# Fitting a helical minibinder to a hydrogenase maturation protease

The target, a bacterial hydrogenase maturation protease: MTLVLGIGNRFRRDDGVGPAVADRLAALGIPAQEHSGEGAGLIEAWRGRIRVIVVDATQSGAEAGTVVRLDAVGAAPPRGLFRYSSHLFGLAEAVETARALGHLPGSLVIWGIEGADFGFGDALTPAVAEAADAVAQSIAAEITAPPS

The starting 73-residue binder: SVEELMQEAFELFLEMIELLKNRDEQGPVLIRLQRRMFRRLRKAYEAGDPDIREHIRGFMRMVRIVMKAYRER

Predicted starting complex, target first:
């Protein structure tokens, strides 16, 4: 069974994109969980899992709604890319710590969605909302290999 | 800067993990690495705002996970 984590804060506009993708997946019948993005908690959540998918906002200066898909088992994710860990101990650091310990899951894919607005509020900006829809559909397709 | 201190602390932490994994000399070398790492974290904690302090507390949880894994052989 695939573990899906939507990282972020629903009350900080585009920082809620991870949780928003999780909501969209739940509407499609695919279980997904929210997570704060705190590193030790992430390591605990994914330890021993076969397949993990993480969604988080990025804050890199790219155009709002830009999507990246990273194979975190195959390569170290860039430090400072993701919202929680842009300059603090979060997702990228948790991945590298887990790698060093041999605690990475069998598969770990990170979807990053570039945010534009991280102020107080619960609504995603339009470009980010559109990206959340697209990413939810991509994740659903990856999890549910359809019988032909 | 606080960010530089935190980044340096994380690099020392990764170096500490490598020592533990490879069963290299652990006593004095490990103690020196830990002291350098904690000194940077302490400086960052004192200079940082509440958000930075919360992230440093989170980092200390990662350090404890590693130390526990090493001790539980």
């Amino acid at each position: 069974m695939t573990l899906v984590l939507g990282i972020g804060n629903r009350f900080r506009r585009d920082d809620g994109v991870g949780p928003a993708v999780a909501d969209r997946l739940a509407a499609l019948g695919i279980p997904a969980q929210e997570h704060s993005g705190e590193g030790a908690g992430l390591i605990e959540a994914w330890r021993g899992r076969i397949r993990v998918i993480v969604v988080d906002a990025t804050q890199s200066g790219a155009e709002a709604g830009t999507v990246v898909r990273l194979d975190a088992v195959g390569a170290a994710p860039p430090r400072g890319l993701f919202r929680y860990s842009s300059h603090l101990f979060g997702l990228a650091e948790a991945v590298e710590t887990a790698r060093a310990l041999g605690h990475l899951p069998g598969s770990l894919v990170i979807w990053g969605i570039e945010g534009a607005d991280f102020g107080f509020g619960d609504a995603l900006t339009p470009a980010v909302a559109e990206a959340a829809d697209a990413v939810a559909q991509s994740i659903a397709a990856e999890i549910t290999a359809p019988p032909s | 800067s606080v960010e530089e201190l935190m980044q340096e602390a994380f690099e020392l932490f990764l170096e500490m993990i490598e020592l533990l994994k490879n069963r290299d000399e652990q006593g004095p070398v490990l103690i020196r690495l830990q002291r350098r790492m904690f000194r940077r974290l302490r400086k960052a904690y004192e200079a940082g705002d509440p958000d930075i302090r919360e992230h440093i507390r989170g980092f200390m949880r990662m350090v404890r996970i590693v130390m526990k894994a090493y001790r539980e052989r």

The site combines two helical stretches of the target, around A40 and E93–L101, with loops carrying its E38, R79, L88 and F89. The binder initially meets it mainly through helices 1 and 3. All structures and binding effects here are computed estimates that only experiments could confirm.

Each step modifies the parent, the best design so far. Below, target residues are labelled as such, and unlabelled residues belong to the binder.

## Helices 1 and 3 against the site

Problem 1. Determine whether Q26D/G58D retains, exceeds or falls short of the parent's predicted binding.

Solution. It falls short. Position 26, in helix 2, makes no lasting contact as either residue. In helix 3, G58 only grazes target E38 and A40, whereas D58 presses against the like-charged target E38. Repulsion is possible, but this pair does not isolate it.

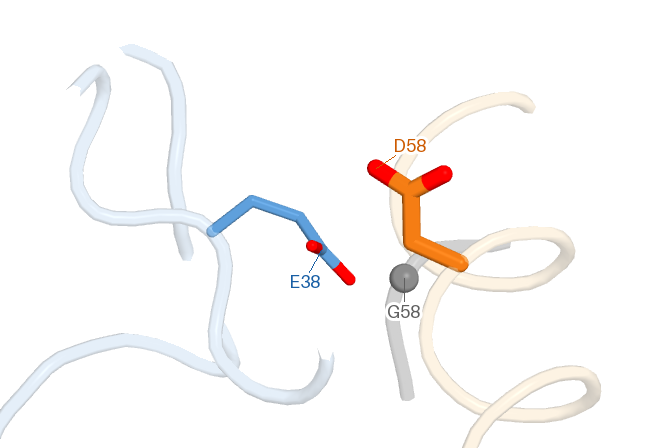
G58D beside target E38, with the old side chain gray, the new one orange and target residues blue. Dashes in these pictures mark polar contacts in a single prediction; some don't hold up in repeat predictions, and the text doesn't count them.

Problem 2. Would you expect F10Y/R61S to help the binder engage the target?

Solution. No, it should hinder engagement. The binder shifts, and the ring at position 10 in helix 1 trades target R79 for L88. S61, in helix 3, cannot reproduce the salt bridge from R61 to target E38, and E11 loses its bridge to target R79. Those lost charge pairs plausibly contribute.

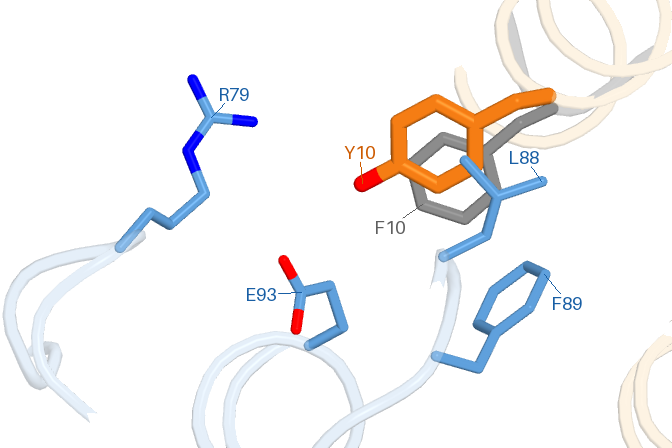
F10Y with target R79, L88, F89 and E93, the old binder overlaid on the new pose.

Problem 3. After F13L/Q26D, does predicted binding go down?

Solution. No, it rises sharply, and this becomes the parent. F13, in helix 1, rests on target T97, which L13 scarcely reaches; D26 stays off the interface. Meanwhile F10, I17 and I65 gain contact with target E96, L101 and I43, respectively. The smaller leucine may let its neighbours settle closer, although D26 could also contribute.

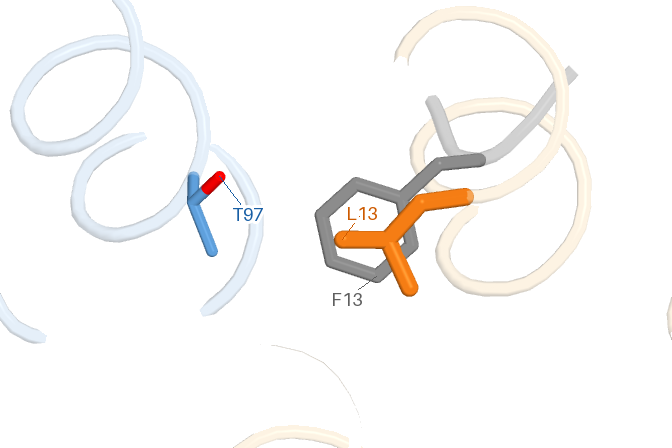
F13L beside target T97.

Problem 4. Determine whether L13Y/L14F retains, exceeds or falls short of the parent's predicted binding.

Solution. It falls far short. Y13 reaches target F89 and hydrogen-bonds to target T97, while F14 lies against target R79 and E93. However, F10 loses target R79 and E96, and M6 loses target F89. Adjacent new rings on helix 1 may displace existing packing.

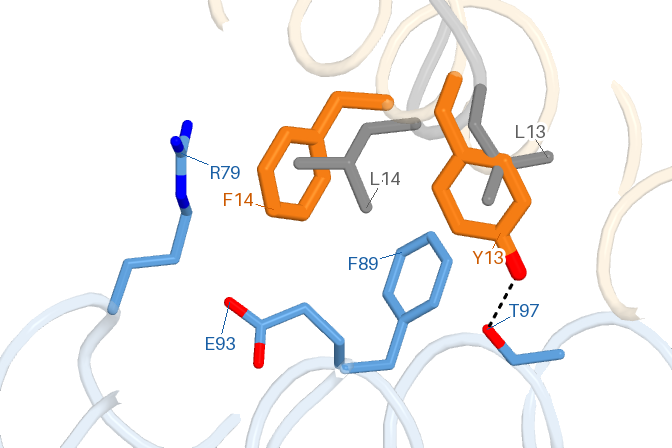
L13Y/L14F with target R79, F89, E93 and T97, the old binder overlaid on the new pose.

Problem 5. Would you expect E3R/F10I to help engagement?

Solution. No, it should hinder it severely, and the binder cannot be placed reliably. E3 has no stable contact in the parent, whereas F10 spans target R79, F89, E93 and E96. Isoleucine probably cannot cover that patch as a flat ring does, though the charge reversal may matter too.

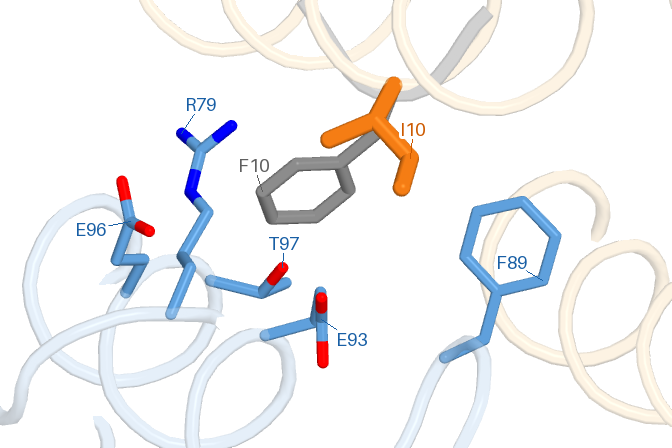
F10I overlaid on the parent's pose, near target R79, F89, E93, E96 and T97.

## Around target R79 and the L88–F89 loop

Problem 6. After E11D/F59W, does predicted binding go down?

Solution. Yes, steeply. D11 keeps the salt bridge from helix 1 to target R79, and W59, like F59, meets target F89 from helix 3. Yet M6 loses target F89, and I65 loses target A40 and I43. The larger ring may disturb how the helices sit.

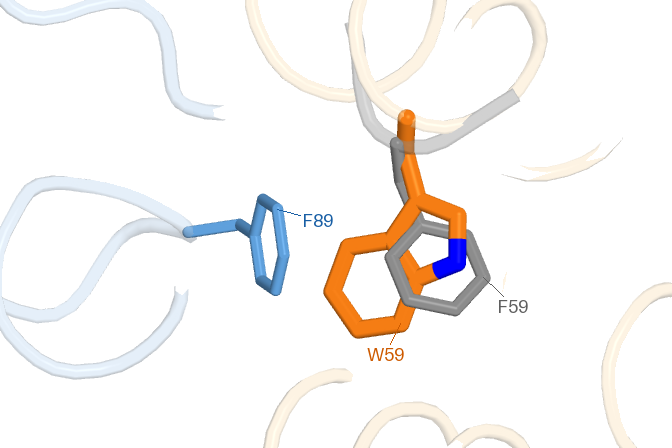
F59W beside target F89.

Problem 7. Determine whether E11R/L13K retains, exceeds or falls short of the parent's predicted binding.

Solution. It falls far short, with no dependable pose. E11R replaces the salt-bridge partner of target R79 with a like charge, and L13K puts a charge where leucine sits near target T97. Repulsion and the cost of burying lysine are both plausible causes.

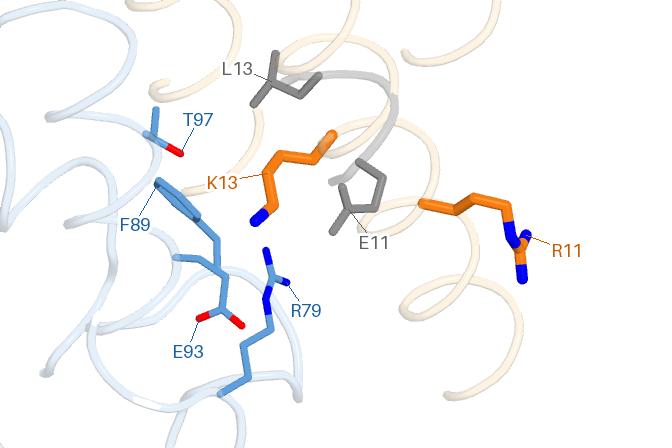
E11R/L13K with target R79, F89, E93 and T97.

Problem 8. Would you expect E11D/F59M to help engagement?

Solution. No, it should hinder it greatly. D11 still pairs with target R79 and M59 still touches target F89, but M6 loses target F89 and I65 loses target A40, as in step 6. Phenylalanine's shape may suit position 59 best, although both steps share E11D.

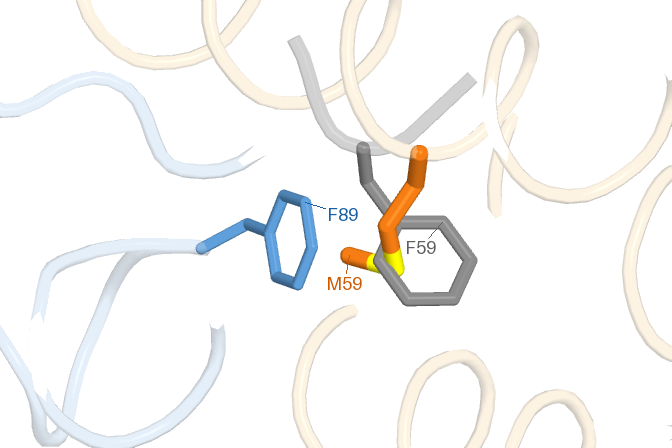
F59M beside target F89.

Problem 9. After E3Q/R61G, does predicted binding go down?

Solution. Yes, it drops. Q3 adds only a glancing touch on target S86 and H87. G61 gives up the salt bridge to target E38, and glycine also tends to destabilize helices. Together with step 2, this suggests that R61 is worth keeping.

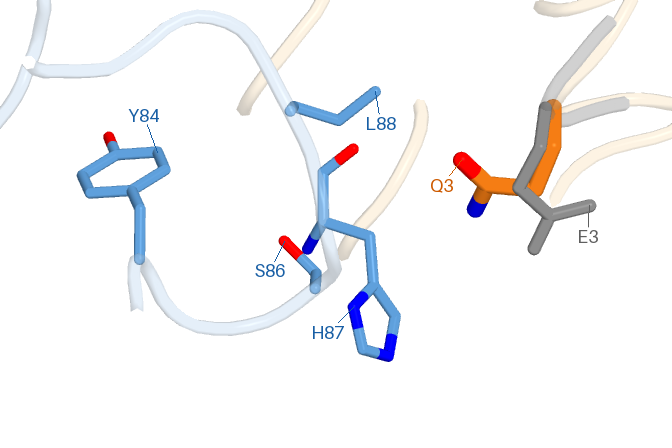
E3Q near target Y84, S86, H87 and L88.

## Across the face from target E38 to L101

Problem 10. Determine whether V29I/G58D/M62L retains, exceeds or falls short of the parent's predicted binding.

Solution. It exceeds it and becomes the parent. Position 29, in helix 2, remains off the interface, and D58 again abuts target E38. In helix 3, M62 touches target G39, A40 and T97, while L62 sits between target A40 and F89. Q7 also gains a hydrogen bond to target R79.

Leucine may fit this nonpolar spot better, but no change is isolated. Evidently the like-charge pairing from step 1 can be tolerated.

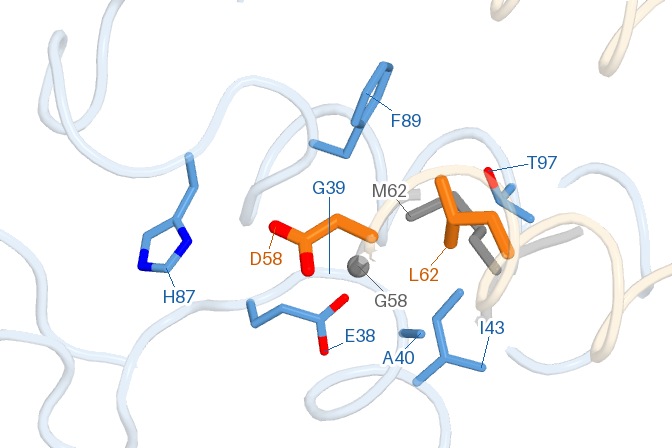
G58D/M62L with target E38, G39, A40, H87, F89 and T97.

Problem 11. Would you expect E11D/N22G to help engagement?

Solution. Yes, it should help, and both changes carry forward. D11 loses the bridge to target R79, while loop position 22 stays out of contact. The binder shifts: M6 and Q7 release their partners, and helix 2 brings L30 onto target A100 and L101, and L33 onto target E96.

Glycine may ease the turn between helices and permit this arrangement. E11D keeps its bridge in steps 6 and 8, so shortening that side chain seems insufficient to explain the shift.

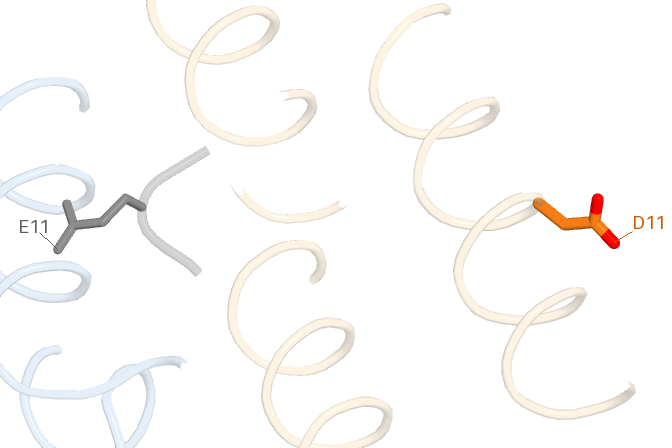
E11D, the old binder overlaid on the new pose, with no target residue near enough to draw.

Problem 12. After L33I/I65M, does predicted binding go down?

Solution. Yes, by a wide margin. L33 lies against target E96 and T97, but I33 holds neither. M65 keeps the contacts of I65 with target A40, I43 and E44 and adds target L101. The pose shifts, costing L30 its packing and R36 its salt bridge to target E96. Isoleucine's branching near the backbone may seat helix 2 poorly.

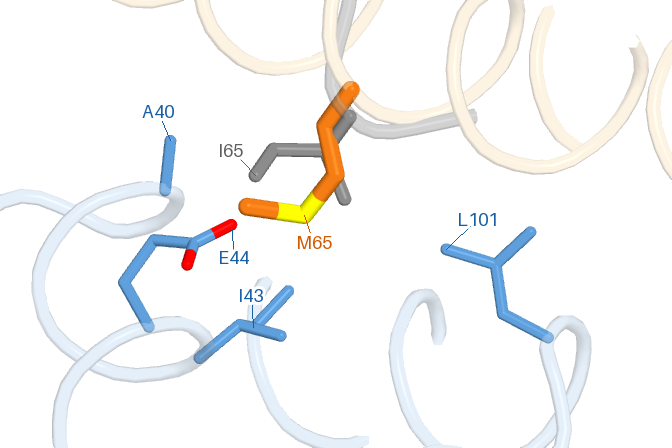
I65M with target A40, I43, E44 and L101.

Problem 13. Determine whether M37Y/L62Y/A69R retains, exceeds or falls short of the parent's predicted binding.

Solution. It falls far short. In helix 2, Y37 keeps methionine's contacts with target F89 and E93. In helix 3, Y62 hydrogen-bonds to target T97 and R69 to the backbone of target L101. However, L41 and F59 lose target F89, and I65 loses target I43. The added bulk seems to cost more in packing than the hydrogen bonds repay.

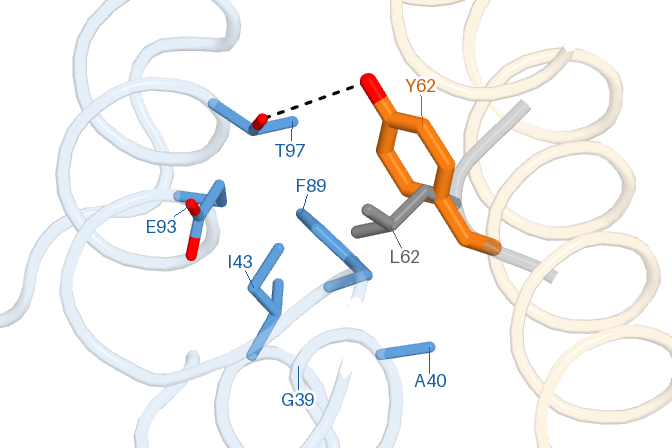
L62Y with target G39, A40, I43, F89, E93 and T97.

Problem 14. Would you expect K43R/E54A/H55N to help engagement?

Solution. No, predicted engagement seems essentially unaffected, so the parent stays. Position 43, in helix 2, makes no lasting contact either way. In helix 3, A54 gives up only a faint touch on target H87, while N55 keeps histidine's contact with target L88 and adds a hydrogen bond to its backbone. This edge appears tolerant.

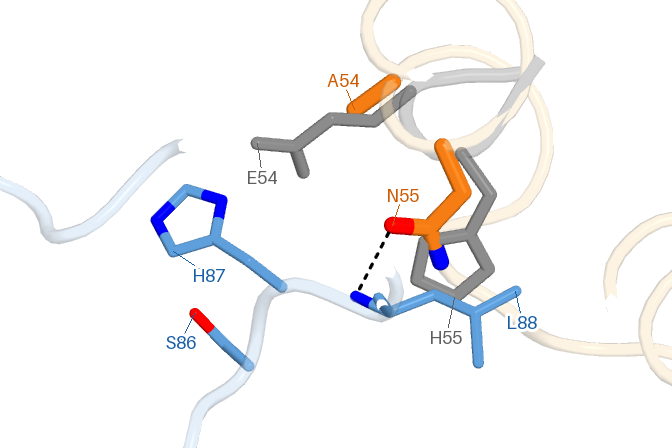
E54A/H55N with target S86, H87 and L88.

## Helices 2 and 3 around target F89

Problem 15. After A44W/L62Y, does predicted binding go down?

Solution. Yes, substantially. A44, in helix 2, brushes target L88, but W44 finds no stable partner. Y62 extends to target G39 and T97 and hydrogen-bonds to the backbone of target A94. The binder shifts, and L30 loses target A100 and L101. As in step 13, tyrosine may take up too much room.

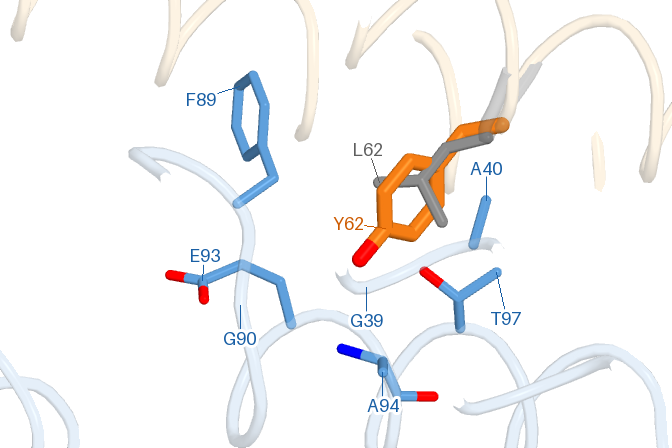
L62Y with target G39, A40, F89, A94 and T97.

Problem 16. Determine whether L33Y/L41N retains, exceeds or falls short of the parent's predicted binding.

Solution. It falls far short, and its placement is uncertain. Both changes remove leucines from helix 2: L33 against target E96 and T97, and L41 against target F89. Tyrosine may be too large for the first spot, and asparagine too polar for the second.

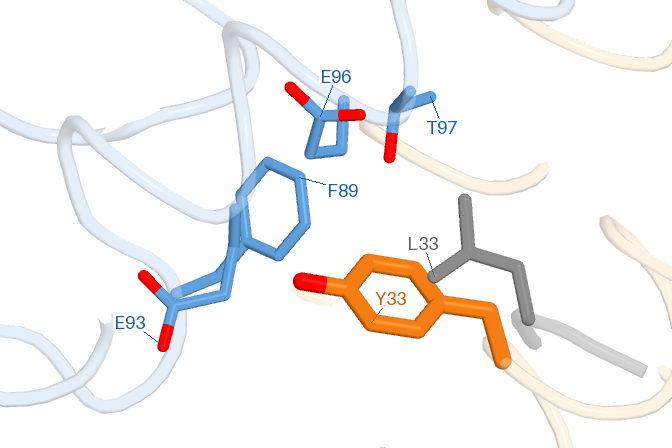
L33Y with target F89, E93, E96 and T97.

Problem 17. Would you expect L62F/Y70R to help engagement?

Solution. No, it should hinder it badly. F62 spreads onto target G39, E93, A94 and T97, while R70, late in helix 3, loses tyrosine's contact with target L101. The pose shifts, again pulling L30 off target A100 and L101. Rings at position 62 may crowd the interface even without a hydroxyl, though R70 could share the blame.

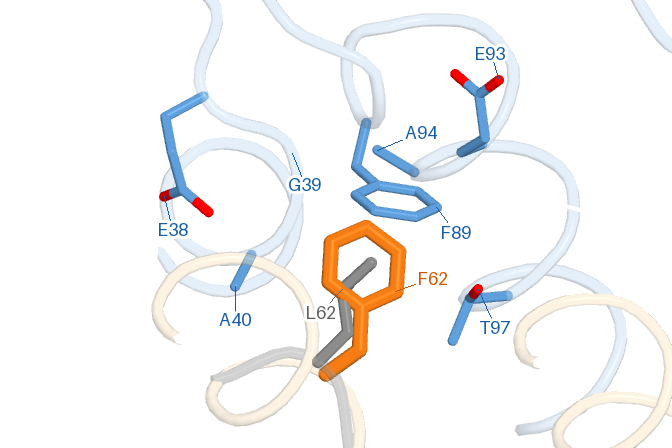
L62F with target G39, A40, F89, E93, A94 and T97.

Problem 18. After M37F/R40Q/L62G, does predicted binding go down?

Solution. Yes, dramatically, and the binder adopts a different pose. F37 lacks methionine's contacts with target F89 and E93. Q40 loses arginine's salt bridge to target E93 and its hydrogen bond to the backbone of target L88. G62 only skims the surface that leucine fills. Any of these losses could matter.

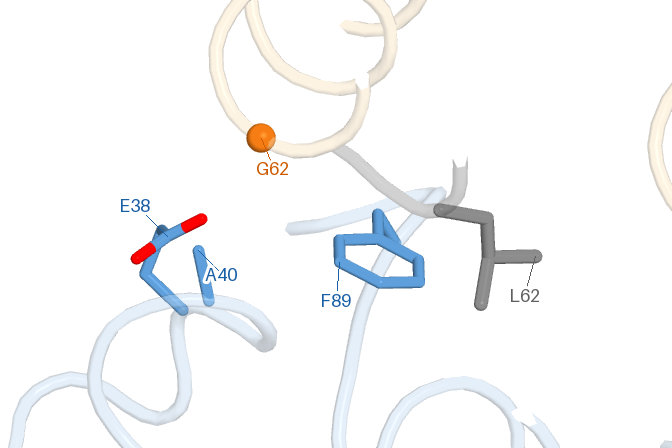
L62G with target E38, A40 and F89, the old binder overlaid on the new pose.

Problem 19. Determine whether M37F/E72V retains, exceeds or falls short of the parent's predicted binding.

Solution. It falls far short. F37 again holds no target residue, and V72, near the end of helix 3, cannot keep glutamate's salt bridge to target R47. The pose shifts, loosening L30 and L33. Flexible methionine may suit position 37 better than a ring, but the lost bridge is an alternative explanation.

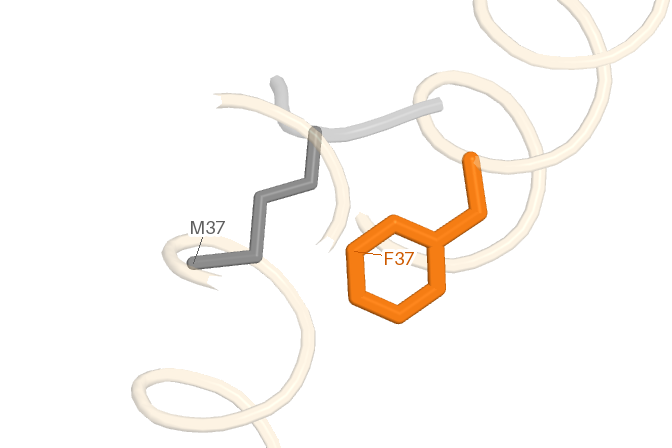
M37F, the old binder overlaid on the new pose, with no target residue near enough to draw.

## The assembled interface

The best design comes from step 11 and carries E11D/F13L/N22G/Q26D/V29I/G58D/M62L. It is predicted to bind far better than the starting design, through a confidently modelled interface.

Its sequence: SVEELMQEAFDLLLEMIELLKGRDEDGPILIRLQRRMFRRLRKAYEAGDPDIREHIRDFMRLVRIVMKAYRER

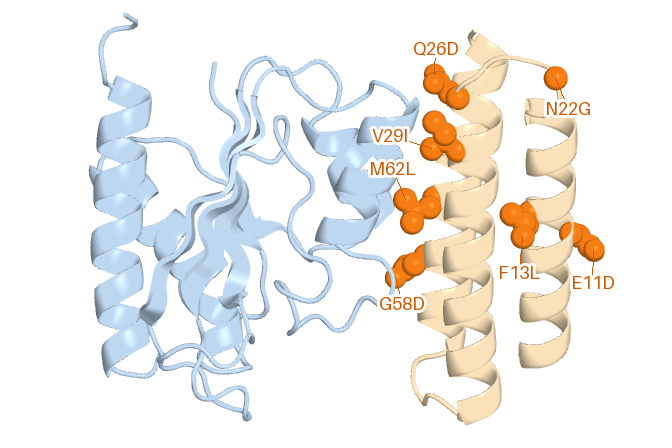
The final complex, with the target pale blue, the binder pale orange and side chains that differ from the start as orange spheres.

The predictions favor a close-fitting, largely nonpolar face built from helices 2 and 3. M37, L41, F59 and L62 surround target F89, and L33 meets target E96 and T97. I65 covers target A40 and I43, while L30, V66, A69 and Y70 gather around target L101. These positions appear to want medium-sized aliphatic side chains, with a small one at 69 and the original rings at 59 and 70.

Around that core, the predictions favor complementary charges: R36 with target E96, R40 with target E93, R61 with target E38, and E72 with target R47. The best design also has leucine at 13 and glycine at 22, while positions 43, 54 and 55 appear to allow some variation.

Because changes come in groups, the cautions are inferences: avoid rings at 37 and 62, glycine at 62, replacing the leucines at 33 and 41, and removing the salt bridges of helices 2 and 3. A bulky side chain that adds contacts of its own often accompanies lost packing elsewhere and weaker predicted binding.